The binder covers a surface of the target made up of an exposed β-strand, a short helix beside it, and a neighbouring patch of leucines bordered by charged residues. The target is a Peptidase S24/S26A/S26B/S26C domain-containing protein from Phnomibacter, possibly a single domain of it, and the binder is an 80-residue minibinder.

Target sequence: MVQEKIQARNLIGEMRQKDELFDNHHFMVHSSRLAAAGFLPGDELLIDRKALPVPGAILLLELDGKLLLRRLGQQQHAWQLLPLHSGLASFEWPFYQPLPLVGVVKKILRTVAA

Starting binder sequence: MEENLEKVLRILEGVKKEPDDEVNLLGLSYDKETNEVTIRNSNVEKVSLPAEEFEKISDKIPLGSDKYKDFLKRFFKKIQ

A model of the two together, with the target as the first chain:
Amino acid sequence: MVQEKIQARNLIGEMRQKDELFDNHHFMVHSSRLAAAGFLPGDELLIDRKALPVPGAILLLELDGKLLLRRLGQQQHAWQLLPLHSGLASFEWPFYQPLPLVGVVKKILRTVAA
Amino acid sequence: MEENLEKVLRILEGVKKEPDDEVNLLGLSYDKETNEVTIRNSNVEKVSLPAEEFEKISDKIPLGSDKYKDFLKRFFKKIQ
């Protein structure tokens, strides 16, 4: 019984990795300006295109012809899109407008190069 | 010389040209229904190519660091 549950978990883990490849966008961080938020150049971001945005999540957005990374906050009447580095200001997004969401950051993979 | 290589290089030029941008990302995605890889940058510029063709030209891309090479290698291992 325990061995069967362990084997099932391992199989589910392998299936999840393949689903992440096909259901996600893979981005690599090039910018060095996101270090304060924990993103280093060379980090791989797994962007889940189907996840729902919730407060606290980091979102990949498409706005005015550019991709943006923002942490989702919430105010009384609007979403708050919080910057990931100190050089930028937050901005608000009305609840009645859909977020220009590409997806939610689900994983950060960091490879230590030799 | 090769038109697809030039398209991919243009996407990469957009990434390398703006290191000070708020978000400077290089994106890869794979569509198993069409067997195509899409490469994109933070200016929402993109190119889609058959996976085999993209892999062939990926060896010709003058990448400035091993992290880009590792990113591409990991990605292509996943789609094999």

All structures here are computed, and the effect of each edit is inferred from a modelled interface, not measured.

At the start, the binder's first strand pairs with the target's strand, forming backbone hydrogen bonds to target H26 and M28. The preceding binder loop lies against target L68 and L69, while the binder's third helix reaches target L21, H26, M28 and E44. Each variant is made from, and compared with, the baseline, meaning the best design so far.

## Variant 1: V23A

Set against the baseline, the V23A variant is predicted to be an equivalent binder. Binder position 23 sits in the loop before the first strand, where valine packs against target L68 and L69. Alanine reaches both as well, so valine's two extra methyl groups seem dispensable. The baseline keeps valine.

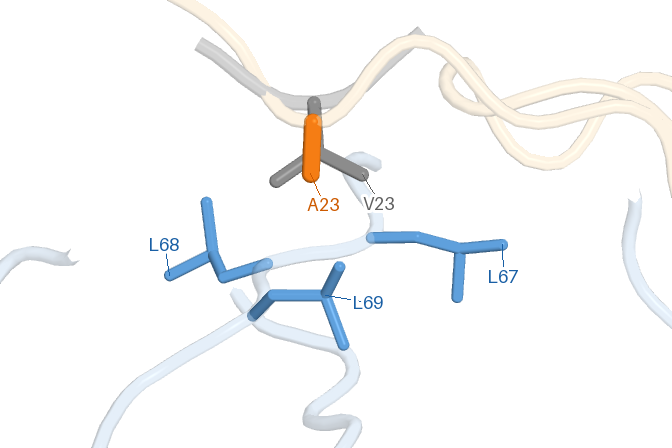
V23A beside target L67, L68 and L69, with the old side chain in gray, the new one in orange and target residues in blue. Only one of the repeated predictions is pictured each time, with dashes for its possible hydrogen bonds; some don't hold up in repeat predictions, and the text doesn't count them.

## Variant 2: Y68F

Y68F is predicted to be neutral for binding. In the binder's third helix, Y68 rests against target M28 and H30 and hydrogen-bonds to H30. Phenylalanine, lacking the hydroxyl, keeps only the M28 contact, while binder K67 gains a hydrogen bond to the backbone of target P41. These changes may cancel, and the edit is not kept.

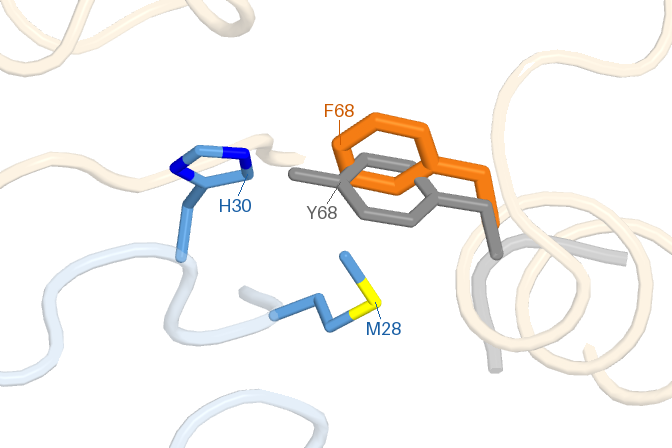
Y68F with target M28 and H30.

## Variant 3: L25W

With L25W, predicted binding is likely worse than the baseline's. L25, on the binder's first strand, nestles against target F27 and V29. The tryptophan variant cannot be placed on the target with confidence, so its contacts are unknown. The large indole ring plausibly overfills a space that suits leucine, and leucine stays.

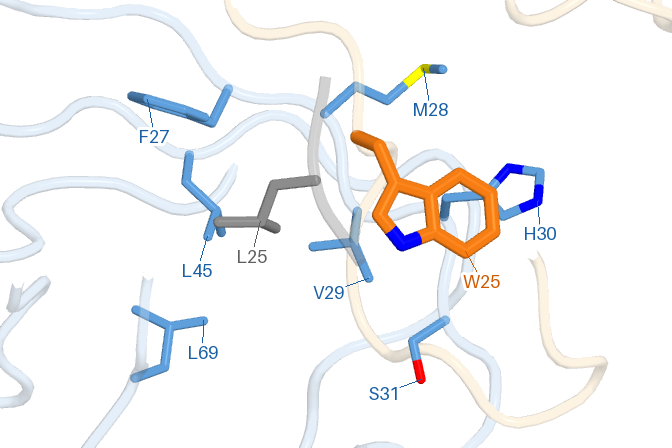
L25W laid onto the baseline's pose, among target residues including F27, V29 and L69.

## Variant 4: Y68D

Introduced into the baseline, Y68D produces a predicted gain in binding. Like tyrosine, aspartate touches target M28 and hydrogen-bonds to target H30, though it no longer packs against the histidine. Binder N24 adds a backbone hydrogen bond to target S31, and binder K67 one to the backbone of target P41. A compact carboxylate may partner the histidine better than a bulky phenol does, while letting nearby residues settle. Y68D joins the baseline.

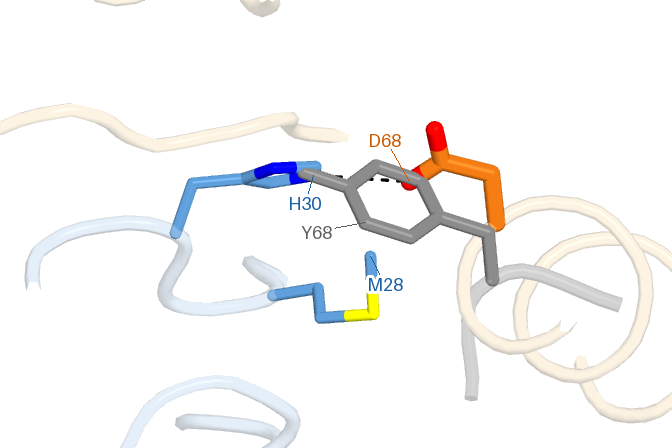
Y68D with target M28 and H30.

## Variant 5: V23A

On the new baseline, V23A again gives a binder of equivalent predicted strength. Valine now touches target L67 and L69. Alanine keeps only L69, but binder L25 also moves into contact with that leucine, perhaps making up the difference. Valine remains.

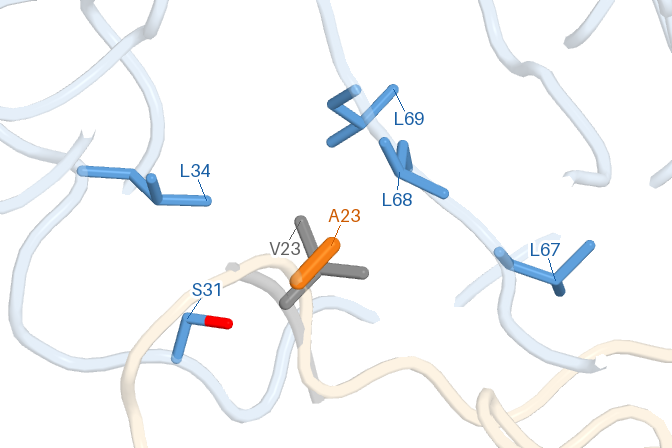
V23A near target L67, L68 and L69.

## Variant 6: Y30F

Y30F is expected to be neutral for binding. Binder Y30, on the first strand, leans on F22 in the target's short helix. Phenylalanine preserves this contact and adds target L21, while binder N24 stops packing against target S31. The ring appears to matter more than its hydroxyl, and the baseline is unchanged.

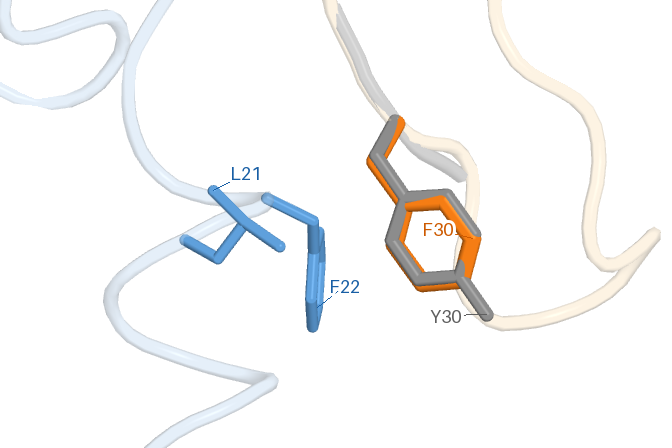
Y30F with target L21 and F22.

## Variant 7: V23K

For V23K, modelled binding is likely worse than the baseline's. Lysine gives up valine's contacts with target L67 and L69 and touches L68 instead. The binder loop rearranges too: E22 leaves target L68, and D21 replaces N24 in one backbone hydrogen bond to target S31. A long, charged side chain probably fits poorly among leucines that accept valine or alanine. The edit is dropped.

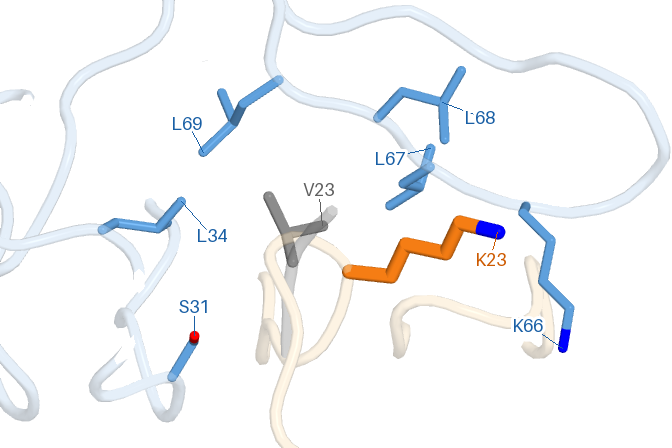
V23K near target K66, L67, L68 and L69.

## Variant 8: N41D and D68F

Together, N41D and D68F produce a large predicted loss in binding. Position 41, on the binder's second strand, only grazes target L67 as either residue. Phenylalanine at binder position 68 keeps target M28 but cannot make aspartate's hydrogen bond to H30. Binder R40 gains a salt bridge to target E62, yet binder V23 and Y30 lose their contacts with target L67 and F22, respectively. Either edit could be responsible, and neither is kept.

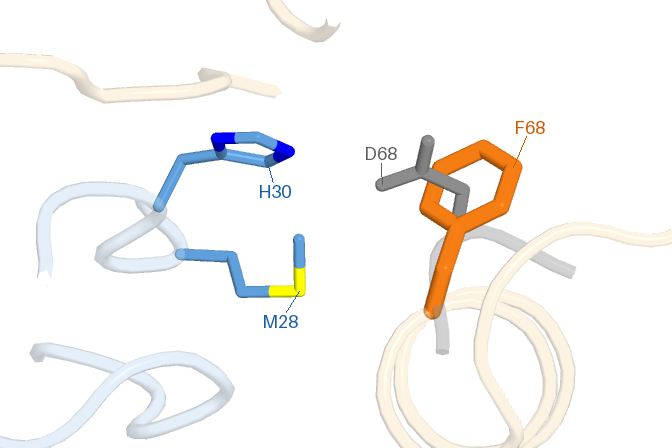
D68F with target M28 and H30.

## Variant 9: E22L and D68S

The variant carrying E22L and D68S is predicted to be a much weaker binder. In the binder loop, E22 forms a salt bridge with target R70 and touches target L68 and L88. Leucine contacts H85 and L88 but cannot pair with the arginine. Serine at binder position 68 hardly reaches target M28 or H30, losing the hydrogen bond. Two polar links vanish at once, so the cost cannot be divided between them. Both edits are discarded.

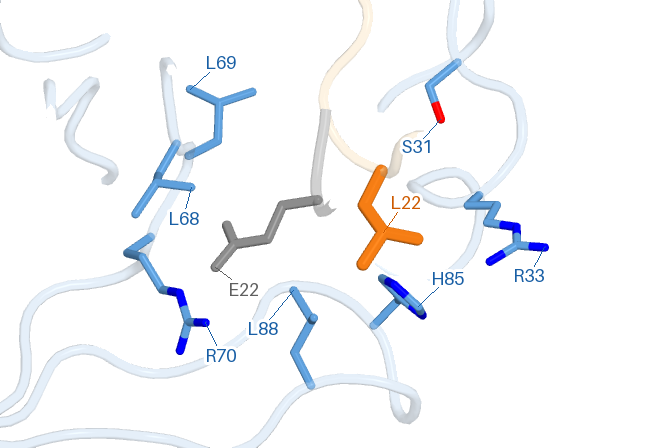
E22L near target L68, R70, H85 and L88.

## Variant 10: V23F and F75N

Applied together, V23F and F75N are predicted to be strongly detrimental. Phenylalanine at binder position 23 touches target L67 and L68 but loses L69. In the binder's third helix, F75 covers target L21 and H26, whereas asparagine keeps H26, loses L21 and hydrogen-bonds to target E44. Crowding in the loop, lost hydrophobic cover, or both could explain the result. Neither edit is carried forward.

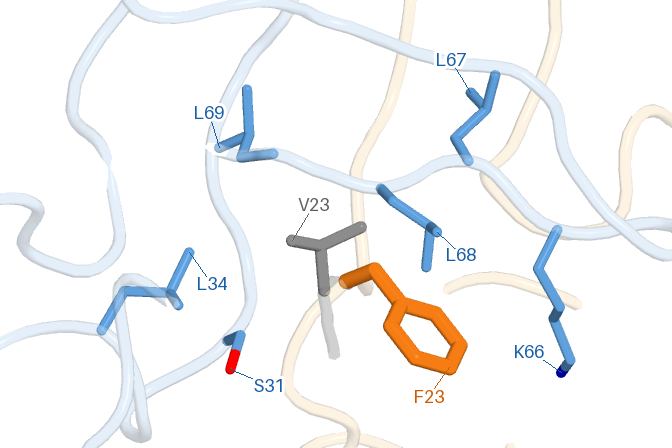
V23F near target L67, L68 and L69.

## Variant 11: L26Y

With L26Y, predicted binding is likely equal to the baseline's. Binder L26 pairs with target M28 through its backbone, a bond that tyrosine retains. The new ring adds packing against target M28 and H30, but binder L25 loses target V29 and binder K67 loses its bond to target P41. Added contact in one place seems to be paid for in another, and leucine stays.

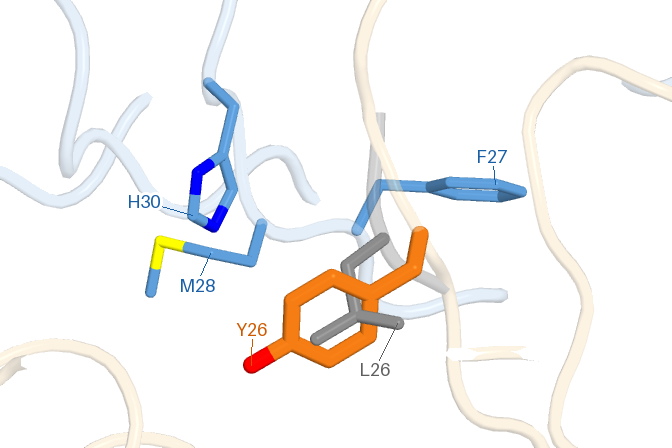
L26Y with target F27, M28 and H30.

## Variant 12: E22R

E22R produces no net change in predicted binding. Reversing the charge in the binder loop removes the salt bridge to target R70 and the packing against target L68 and L88, and arginine lies against target K66 instead. The contacts do not explain this tolerance, but it suggests that the salt bridge is not essential. Glutamate remains.

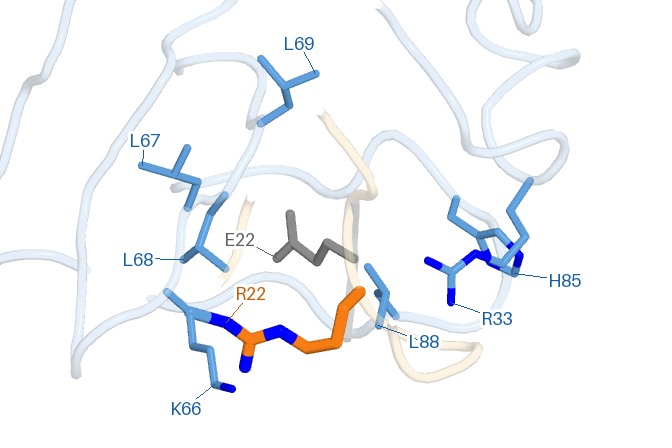
E22R near target K66, L68 and L88.

## Variant 13: G27A

The G27A variant is predicted to be a much weaker binder than the baseline. G27 lies midway along the binder's paired strand, only skimming target H26 and F27. Alanine's methyl group presses on F27, while binder L25 loses that ring and binder Y30 loses target F22. New contacts form elsewhere without compensating. Glycine probably leaves the room that target F27 needs for the strands to sit together, and it is retained.

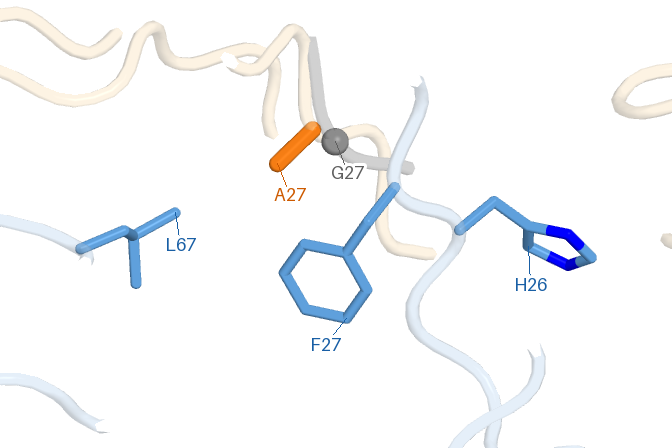
G27A with target H26, F27 and L67.

## Variant 14: L26F and R40I

The combination of L26F and R40I is predicted to be neutral. Phenylalanine at binder position 26 keeps the backbone bond to target M28 and adds packing there. On the binder's second strand, isoleucine contacts target F27, as arginine does. A few contacts disappear, including that of binder N24's side with target S31. A neutral pair can hide opposing effects, so neither edit can be judged alone here. The baseline stands.

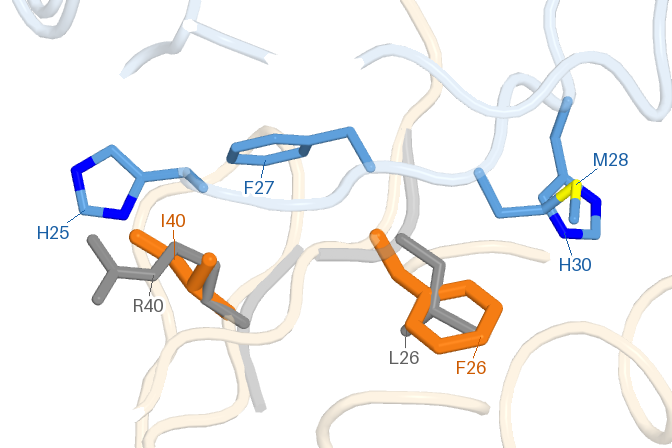
L26F and R40I with target H25, F27, M28 and H30.

## Variant 15: N41L

For N41L, modelled binding is likely far worse than the baseline's. Binder N41 only brushes target L67, and leucine makes no stable target contact. Nearby, binder V44 loses target E62, binder E22 loses target L68, and binder N24 loses a backbone bond to target S31. Direct contact cannot explain so large an effect, so asparagine may instead help shape the binder's own backbone. It stays.

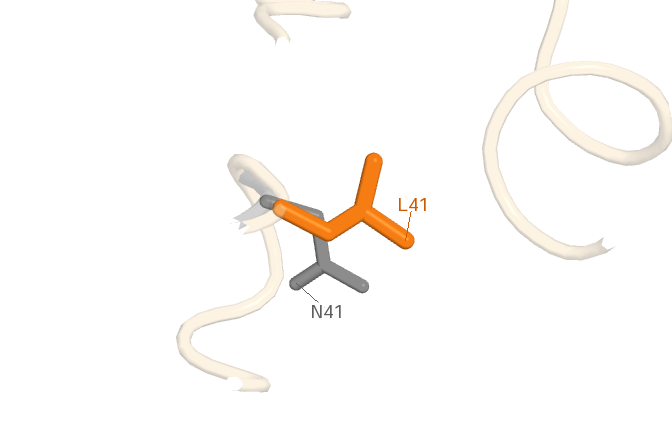
N41L, with no target residue close enough to be drawn.

## Variant 16: E22D

E22D produces no net change in predicted binding. The shorter acid in the binder loop keeps the salt bridge to target R70 and the packing against target L68 and L88, and adds a hydrogen bond to the backbone of target L69. As with arginine, the position proves accommodating. The edit is not adopted.

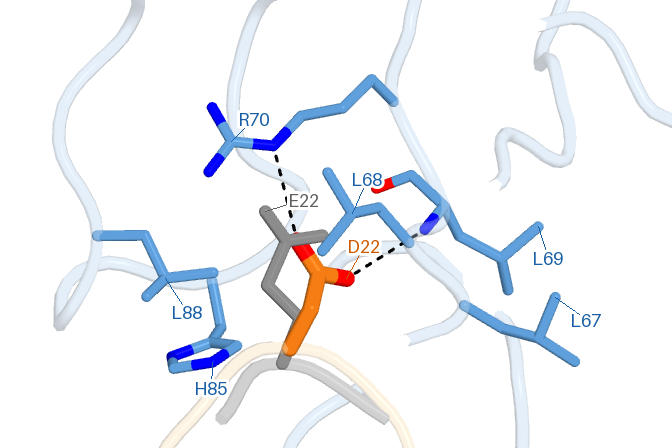
E22D near target L68, L69, R70 and L88.

## Variant 17: R40I

On its own, R40I gives a stronger predicted binder. Both side chains touch target F27, but isoleucine offers the ring a compact hydrophobic surface, with no charge to accommodate, and suits a β-strand. Binder L25 gains target L69, although binder V23 loses target L67 and binder K67 loses target P41 and G42. Comparison with variant 14 suggests that L26F masks the benefit there. R40I enters the baseline.

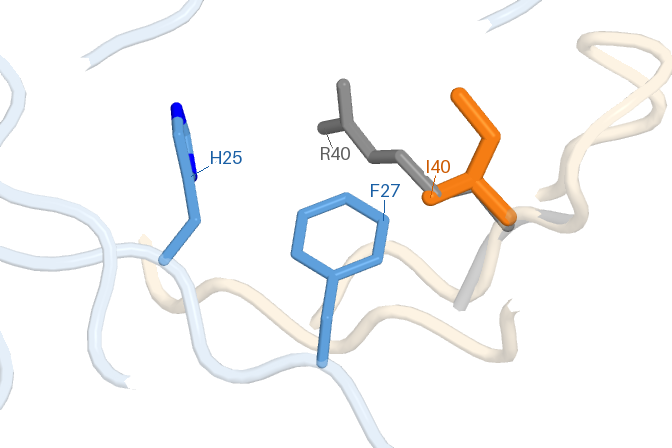
R40I with target H25 and F27.

## Variant 18: L28N

L28N is predicted to be detrimental to binding. On the binder's first strand, either residue makes the backbone hydrogen bond to target H26. The losses appear further along, where binder N24 stops packing against target S31 and binder L25 leaves target L69. Asparagine is more polar and less suited to strands, so it may weaken the support that holds this one in place. Leucine stays.

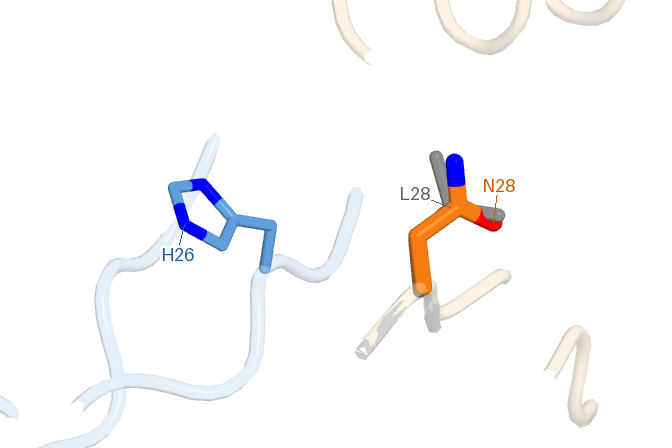
L28N with target H26.

## Variant 19: V23A and I79L

With V23A and I79L together, predicted binding is likely better than the baseline's. Alanine in the binder loop keeps valine's contact with target L69, and leucine in the third helix keeps isoleucine's with target L21. Binder D20, S29 and Y30 gain hydrogen bonds involving target R33, H25 and R49, respectively, hinting at a subtle reseating. V23A alone is neutral on earlier baselines, but I79L is never tested alone, so the gain belongs to the pair. Both are kept.

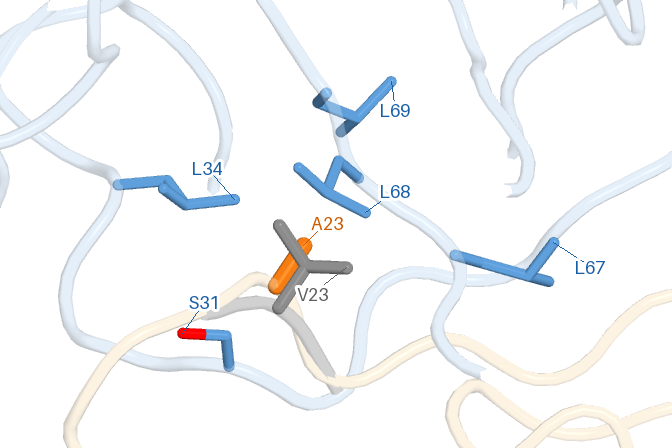
V23A near target L67, L68 and L69.

## What this target wants from a binder

The best design overall carries V23A, R40I, Y68D and I79L. It is predicted to bind far better than the starting design, with a confidently modelled interface.

Final binder sequence: MEENLEKVLRILEGVKKEPDDEANLLGLSYDKETNEVTIINSNVEKVSLPAEEFEKISDKIPLGSDKDKDFLKRFFKKLQ

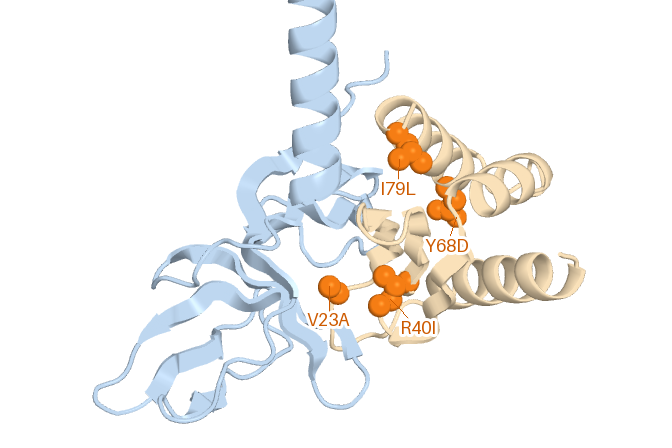
The whole final complex, with the target in pale blue, the binder in pale orange and the side chains that differ from the start as orange spheres.

The predictions favor a closely paired strand, with binder N24, L26 and L28 bonded through their backbones to target H30 and S31, M28, and H26, respectively. Along it, they favor leucine at binder positions 25 and 28, glycine at 27, and an aromatic ring at 30 against the target's short helix. Around the strand, they favor a small nonpolar residue at binder position 23, isoleucine at 40 against target F27, asparagine at 41, and aspartate at 68 beside target H30.

The binder's third helix completes the modelled interface. F71, F75 and L79 together cover target L21, H26, F27 and M28, while binder R74 and K78 form salt bridges with target E44, though none of these is tested alone. Binder position 22 accepts either charge, and position 26 accepts tyrosine without predicted gain.

The predictions argue against extra bulk at binder positions 25 and 27, lysine at 23, asparagine at 28 and leucine at 41. Removing the aspartate at 68 or the phenylalanine at 75 also looks risky, though that evidence comes from paired edits. Overall, the models favor side chains that leave the paired strands undisturbed over those that simply add contact.